Student: A tyrosine sits on a helix amid phenylalanines and lysines at this site. The target is a signal transduction histidine kinase dimerisation/phosphoacceptor domain-containing protein from Candidatus Colwellbacteria, possibly just one domain of it, and the binder is a nanobody.

Target sequence: MENPGEGQEDHLRVLKHNLKTPLTVVKGYLSFWKNDSNLRFPPKKQKEFVMKALENAEKLEELINTTFEEIMKDYEKKENKVI

Starting nanobody: QVQLQESGGGLVQPGGSLRLSCAASGSISGSDVVGWYRQAPGKQREPVAISINPDVTEYAEPVKGRFTISRDNAQNKVYLQMNSLKPEDTAVYYCWLYSLKTDSYSWGQGTQVTVSS

Modelled complex:
Amino acid sequence: MENPGEGQEDHLRVLKHNLKTPLTVVKGYLSFWKNDSNLRFPPKKQKEFVMKALENAEKLEELINTTFEEIMKDYEKKENKVI
Amino acid sequence: QVQLQESGGGLVQPGGSLRLSCAASGSISGSDVVGWYRQAPGKQREPVAISINPDVTEYAEPVKGRFTISRDNAQNKVYLQMNSLKPEDTAVYYCWLYSLKTDSYSWGQGTQVTVSS
Repeated sequence: MENPGEGQEDHLRVLKHNLKTPLTVVKGYLSFWKNDSNLRFPPKKQKEFVMKALENAEKLEELINTTFEEIMKDYEKKENKVI
Repeated sequence: QVQLQESGGGLVQPGGSLRLSCAASGSISGSDVVGWYRQAPGKQREPVAISINPDVTEYAEPVKGRFTISRDNAQNKVYLQMNSLKPEDTAVYYCWLYSLKTDSYSWGQGTQVTVSS
């Protein structure tokens, strides 16, 4: 007999993973700027890394927004069924 | 601390191929940044190929299209497939890992690659 909260907890774990993926890419690209200069690529490539970090930050923002919309829709459906 | 050990270096003729392997002493996480750097005689150490995560890679321009980085997290290994080798690729190749979790990085001890006719 499954606890209803366990299904929702698994969904939240998957969501957390999906949100972290673009975040870890952002942190990975920026680590070449933060760390020892011996680790850096040439300046043109380093500028590309910053732009790719920005792109992944925008992907994260979009994912947050769509996830919030899904959660709000589920909340609204549950309120409409309470009667 | 993760310890890294490279293997697969050696002497090869121009146009040949080599596959470098890097064994890690601990687990390689999907969020770890791994890669290969090289140092030629009299030059500074430079990046060659980087895996930001299992799906995202970056290459230095001189090796793009010729070298391929890959990883096997289940076996805690990182690879560098080097094709169409040139004398300019002669260097000591270092495996490298950056842990986002601990904000720390490790170097291997290096493996010599020599491309000469």

Tutor: That is the target's Tyr29. All the structures and binding outcomes we discuss are computed predictions, not measurements. Numbering runs sequentially along each chain, not by an antibody scheme. Each step makes one or more swaps in the baseline, the best design so far, and is judged against it.

Student: Does binding get worse or better with I52L, Y98V and L100W?

Tutor: Far worse, the prediction says. Originally the binder's Ile52 rests against target Val25, Gly28 and Tyr29, its Tyr98 against target Ser31, and its Leu100 against target Lys27. The variant cannot be placed reliably, so there are no new contacts to read and no single swap to blame.

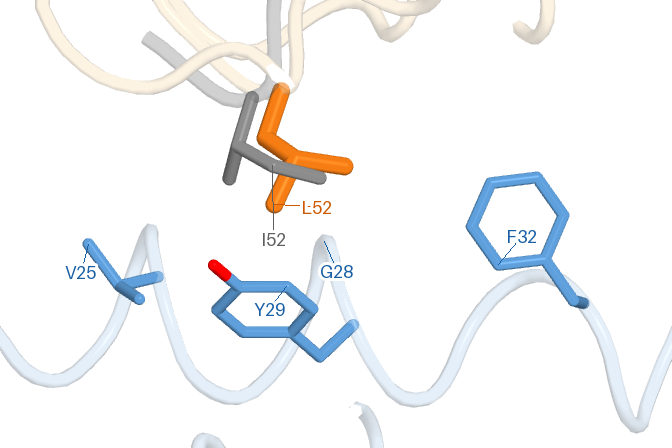
Binder swap I52L, with the old side chain gray, the new one orange, and target Val25, Gly28, Tyr29 and Phe32 blue. Dashes in these pictures mark polar contacts in a single prediction; the description keeps to bonds found in a majority of the models.

Student: Any binding benefit from S31K, V56T and L100F?

Tutor: None. They are a large predicted liability. The binder's Lys31 firms up a faint contact with target Thr24, Thr56 still meets target Tyr29, and Phe100 reaches target Ser31 as well as Lys27. Binder Trp107, however, leaves target Leu39. Added contacts evidently don't guarantee a better design.

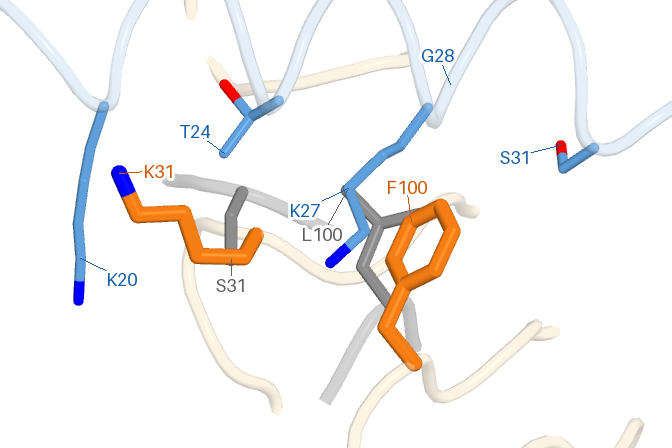
Binder swaps L100F and S31K, with target Thr24, Lys27 and Ser31.

Student: Judge the V33M variant: does binding drop?

Tutor: Yes, predicted binding drops. In CDR1, methionine keeps valine's contact with target Phe32 and adds Gly28. But binder Trp96 loses target Phe32, binder Ile52 loses target Val25, and binder Glu58 loses its salt bridge to target Lys45. The longer side chain may unsettle its neighbours in this baseline.

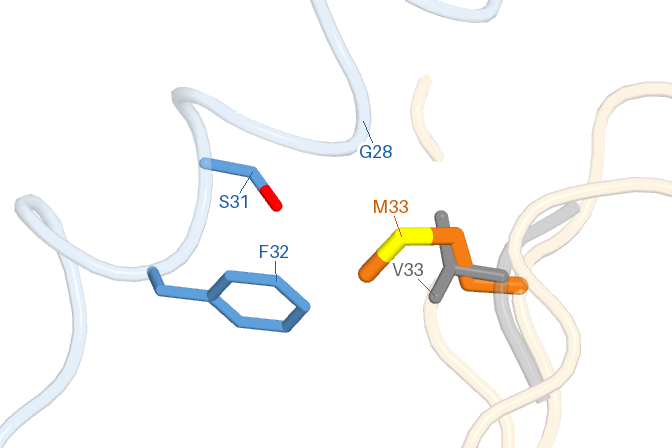
Binder swap V33M, with target Gly28, Ser31 and Phe32.

Student: Describe the change in predicted affinity from Y105Q.

Tutor: Predicted affinity rises, and Y105Q enters the baseline. The CDR3 tyrosine lies against target Asn35 and Leu39, which glutamine only grazes, while binder Leu100 gains target Gly28. Perhaps a smaller, flexible polar side chain lets the loop settle more comfortably.

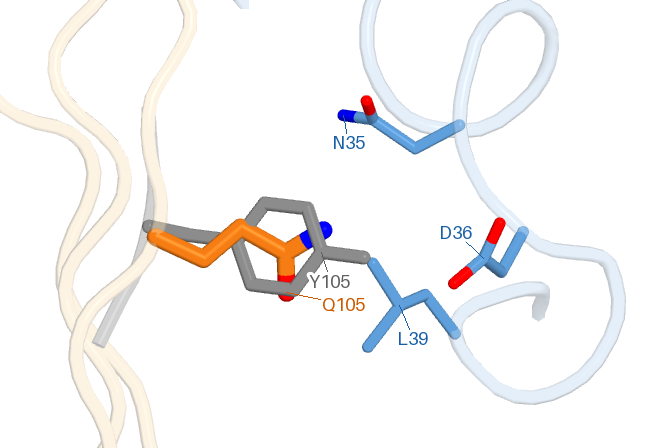
Binder swap Y105Q, with target Asn35, Asp36 and Leu39.

Student: Does E58M make this a weaker binder?

Tutor: Yes, far weaker in the prediction. Binder Glu58, in CDR2, hydrogen-bonds to target Tyr29, leans on that ring and on Phe49, and forms salt bridges with target Lys45 and Lys52. With methionine, no dependable complex emerges. Methionine can pack but has no charge, which suggests the carboxylate is what matters.

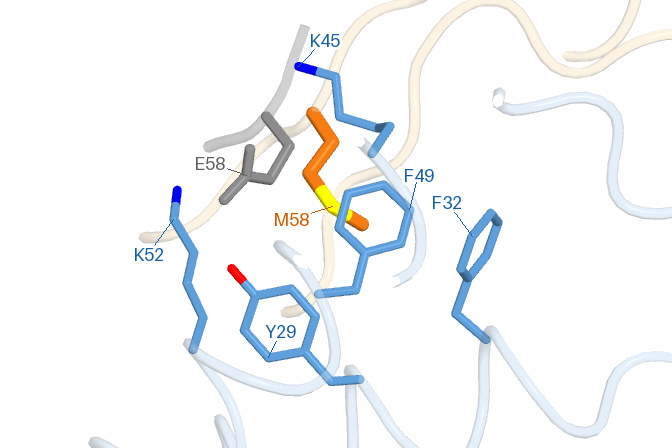
Binder swap E58M, with target Tyr29, Lys45, Phe49 and Lys52.

Student: Is binding worse or better with E58D and Y98F?

Tutor: Neither, as modelled, so the baseline stays. Binder Asp58 keeps the hydrogen bond and both salt bridges, though it sits near the like charge of target Glu48. Binder Phe98 meets target Ser31 and Asn35 just as the tyrosine does. This fits a need for an acid at binder position 58, with some freedom in length.

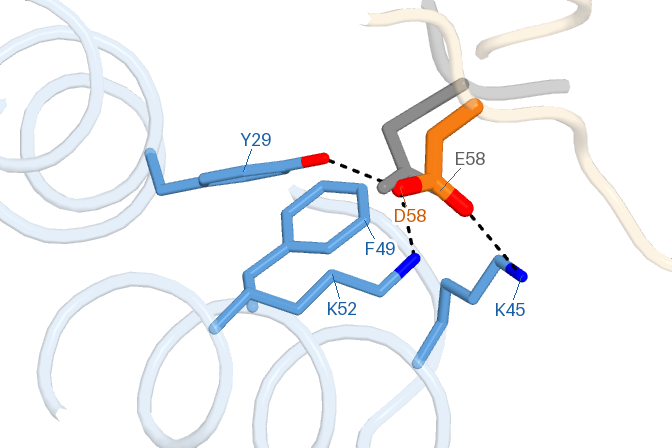
Binder swap E58D, with target Tyr29, Lys45, Phe49 and Lys52.

Student: Any binding benefit from Y98H?

Tutor: No predicted benefit and no harm, and the swap is not kept. Histidine only brushes target Ser31 and Asn35, where tyrosine sits snugly. Binder Trp96 also loses target Leu39, and binder Leu100 loses target Gly28. The tyrosine's packing appears dispensable.

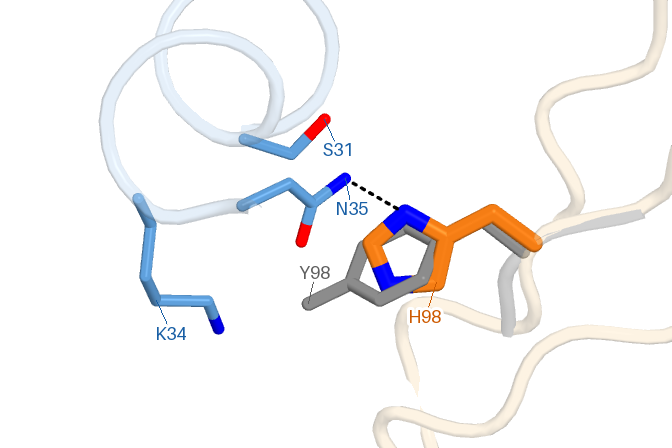
Binder swap Y98H, with target Ser31, Lys34 and Asn35.

Student: Judge Y98L with S104E: does binding drop?

Tutor: No, computed binding climbs, and both swaps join the baseline. Binder Leu98 has just a glancing contact with target Ser31 and Asn35, and binder position 104 has no lasting target contact as either serine or glutamate. The contacts don't explain the gain, and neither swap can take the credit alone.

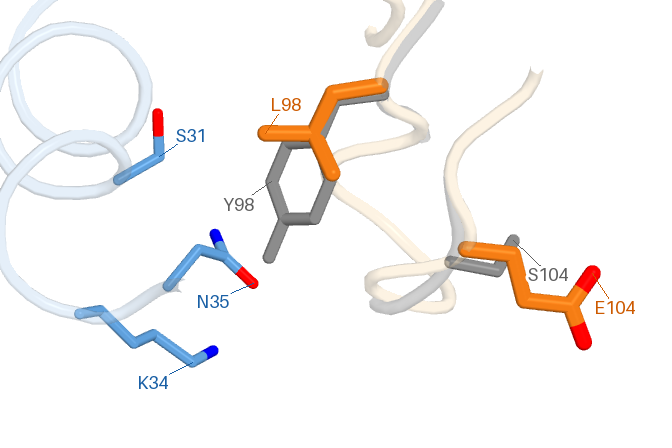
Binder swaps Y98L and S104E, with target Ser31, Lys34 and Asn35.

Student: How does predicted affinity change with Y59D?

Tutor: Predicted affinity holds steady, so the baseline keeps its tyrosine. Binder residue 59 hydrogen-bonds to target Lys45 through its backbone, which aspartate does too. Around that lysine, binder Glu61 loses a salt bridge, but binder Glu58 gains packing and the like charge of binder Lys64 is no longer close. These shifts may cancel.

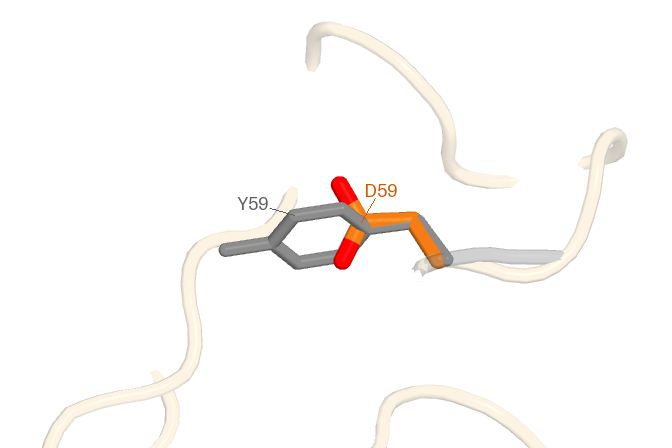
Binder swap Y59D, with no target residue near enough to draw.

Student: Do I52M, D103Y and Q105K weaken binding?

Tutor: Yes, it is predicted to weaken. Binder Met52 adds target Phe32 to its contacts with Gly28 and Tyr29. But binder Tyr103 forfeits aspartate's salt bridge to target Lys34, and binder Lys105 only skims target Leu39, where glutamine rests. The lost bridge is a plausible cause, though not an isolated one.

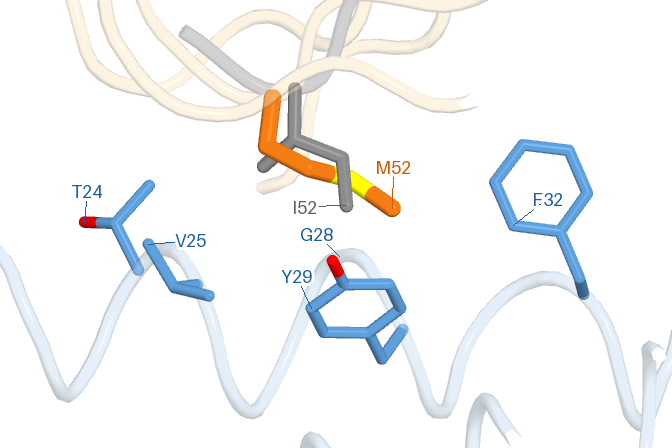
Binder swap I52M, with target Gly28, Tyr29 and Phe32.

Student: Does binding get worse or better with I50L?

Tutor: Worse, according to the prediction. Binder Ile50 nestles among target Phe32, Phe41 and Phe49. Leucine reaches only the first two, and binder Val56 slips off target Val25. The two side chains are equal in size, so this aromatic cluster seems sensitive to where the chain branches.

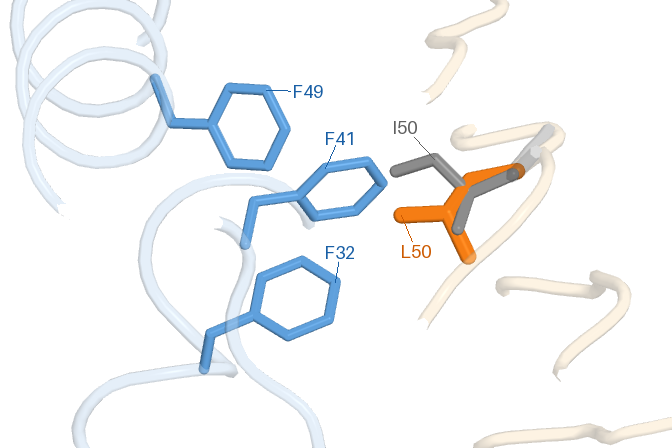
Binder swap I50L, with target Phe32, Phe41 and Phe49.

Student: Any binding benefit from L100D?

Tutor: None. It is a severe liability as modelled. Binder Leu100 lies along target Lys27 and Gly28, whereas aspartate forms salt bridges with target Lys20 and Lys27. Binder Val56 and Trp96 also lose target Val25 and Leu39, respectively. Lysine has a long nonpolar stem, and packing there may be worth more than charge pairs that compete with water.

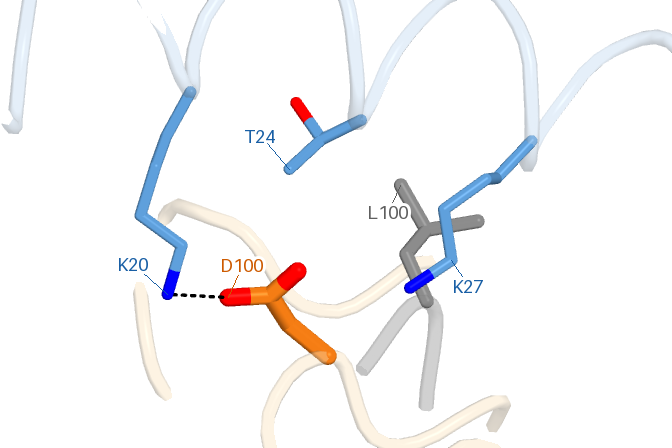
Binder swap L100D, with the old binder laid onto the new pose beside target Lys20, Thr24 and Lys27.

Student: Judge E58M with Y59W: does binding drop?

Tutor: Yes, predicted binding drops steeply. In the baseline these binder positions supply hydrogen bonds to target Tyr29 and Lys45, plus the salt bridges to Lys45 and Lys52. The variant has no trustworthy placement. E58M alone has the same effect on the earlier baseline, so tryptophan need not be at fault, but it offers no rescue.

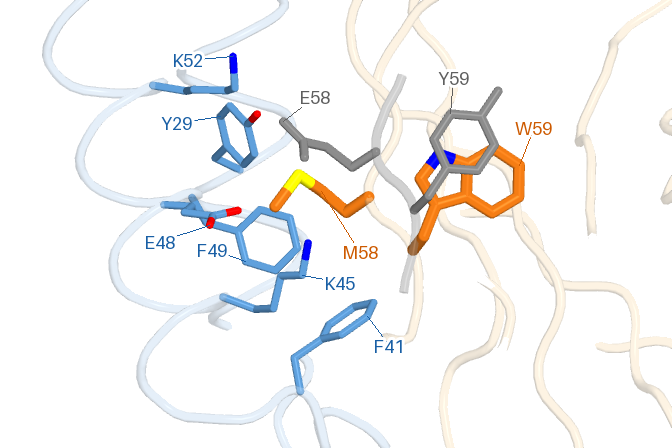
Binder swaps E58M and Y59W, with target Tyr29, Lys45, Phe49 and Lys52.

Student: Describe the change in predicted affinity from V33M on the present baseline.

Tutor: Predicted affinity holds steady this time, and the swap is not adopted. Methionine again adds target Gly28 while binder Trp96 leaves target Phe32. Now, though, binder Glu58 keeps its salt bridges and binder Ile52 picks up target Phe32. A swap's cost can apparently depend on the surrounding sequence.

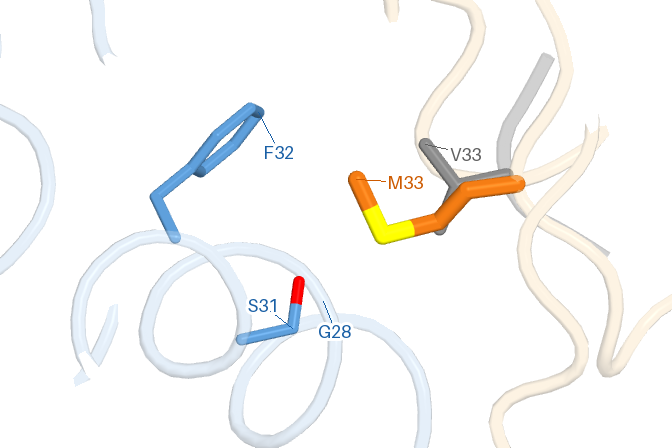
Binder swap V33M, with target Gly28, Ser31 and Phe32.

Student: Do Y59P, L100F and D103N make a weaker binder?

Tutor: Yes, a weaker one is predicted. With proline, binder position 59 loses its backbone hydrogen bond to target Lys45. Binder Phe100 trades target Gly28 for Thr24 while keeping Lys27, and the binder's neutral Asn103 gives up the salt bridge to target Lys34. Any of these could contribute.

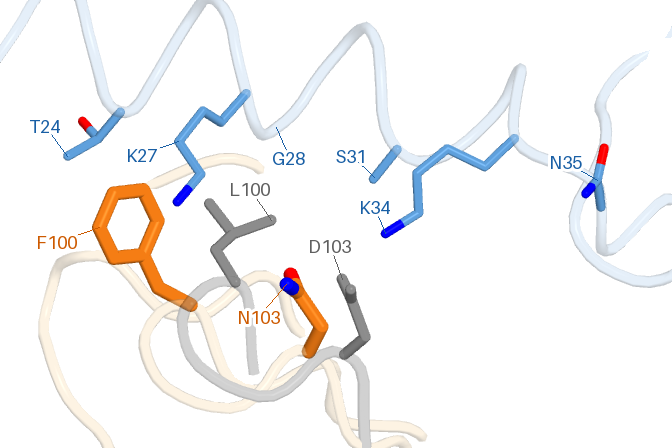
Binder swaps L100F and D103N, with target Thr24, Lys27, Gly28 and Lys34.

Student: Is binding worse or better with I52Y and D103R?

Tutor: It is expected to be far worse, and the structure is too uncertain to read. A bulky tyrosine may not fit where binder Ile52 meets target Gly28 and Tyr29. Arginine puts a positive charge where binder Asp103 pairs with target Lys34. Crowding and repulsion are both reasonable guesses.

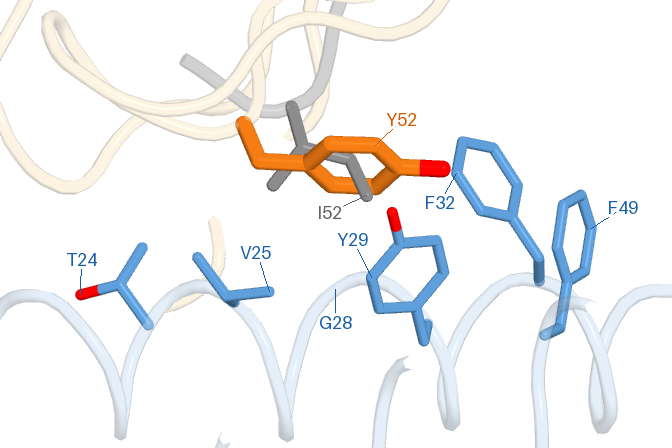
Binder swap I52Y, with target Val25, Gly28, Tyr29 and Phe32.

Student: Any binding benefit from V33M, N53L and Y59D?

Tutor: Yes, a predicted benefit, and all three enter the baseline. Binder Asn53 hardly reaches target Thr21 and Val25, whereas leucine settles onto Thr24 and Val25. Binder Met33 adds target Gly28, and binder Asp59 keeps the backbone bond. Elsewhere, binder Gln105 gains a hydrogen bond to target Asn35, and binder Ala60 meets target Phe41. V33M and Y59D are each neutral on the same baseline, which points toward leucine's nonpolar packing, but the gain may need the combination.

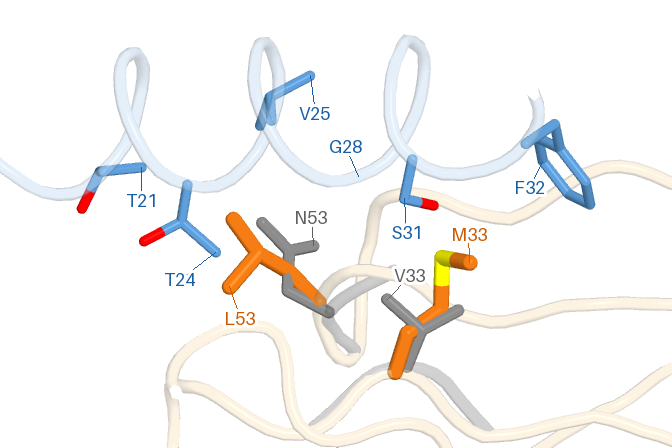
Binder swaps V33M and N53L, with target Thr24, Val25, Gly28 and Phe32.

Student: Judge M33I, I50F and E58Y: does binding drop?

Tutor: Yes, modelled binding drops sharply. Binder Ile33 keeps methionine's contacts, but binder Phe50 holds target Phe32 and loses Phe41. Binder Tyr58 lies against target Phe41, Lys45 and Phe49 without glutamate's hydrogen bond or salt bridges. That fits the other losses of this acid, although the blame cannot be divided.

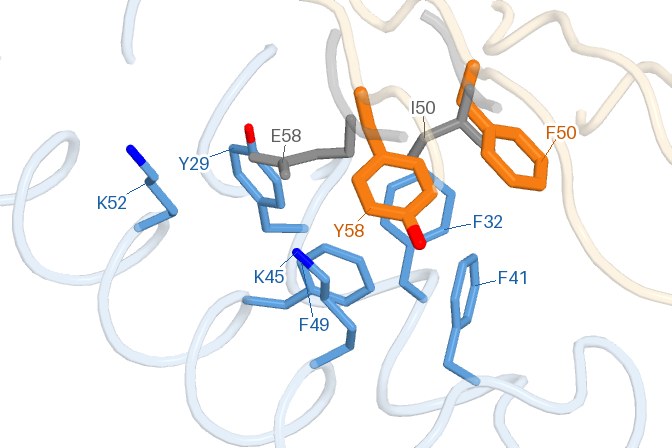
Binder swaps E58Y and I50F, with target Tyr29, Phe32, Phe41, Lys45, Phe49 and Lys52.

Student: Which design is best overall?

Tutor: The one carrying V33M, N53L, Y59D, Y98L, S104E and Y105Q. It is predicted to bind far better than the start, and its interface is modelled with confidence.

Final nanobody: QVQLQESGGGLVQPGGSLRLSCAASGSISGSDMVGWYRQAPGKQREPVAISILPDVTEDAEPVKGRFTISRDNAQNKVYLQMNSLKPEDTAVYYCWLLSLKTDEQSWGQGTQVTVSS

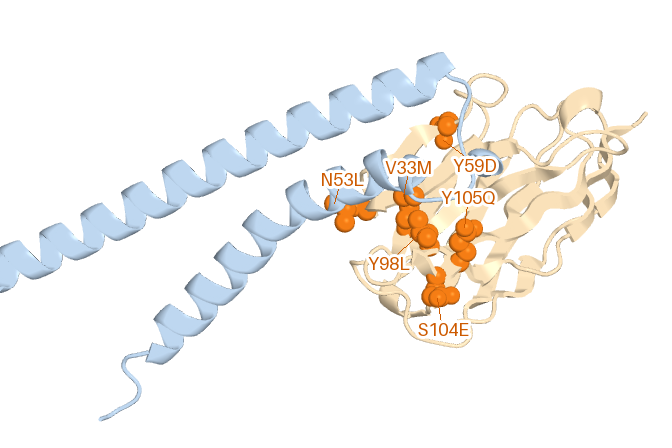
The whole final complex, with the target pale blue, the binder pale orange, and side chains that differ from the start as orange spheres.

Student: What does this target want from a binder?

Tutor: Most clearly, the predictions favor an acid at binder position 58, facing target Tyr29, Lys45 and Lys52. Every variant lacking it fares far worse. Nearby they favor nonpolar side chains of moderate size: binder Ile50 against target Phe32 and Phe41, and binder Ile52, Leu53 and Val56 along the helix from target Thr24 to Tyr29. The framework also takes part, with binder Tyr37 and Trp107 on target Leu39 and binder Pro47 on target Phe41, though no swap tests these.

In the binder's CDR3, the predictions favor Leu100 against target Lys27 and Gly28, and glutamine over tyrosine at 105. Binder Asp103 opposite target Lys34 looks worth keeping, although it only changes alongside other swaps. Binder position 98 tolerates several side chains, and 59 accepts tyrosine or aspartate.

The changes to avoid are removing the acid at 58, putting aspartate at 100, and reshaping Ile50, even to leucine. Replacing Ile52 or placing an aromatic ring at 100 is also suspect, though that evidence comes only from combined swaps.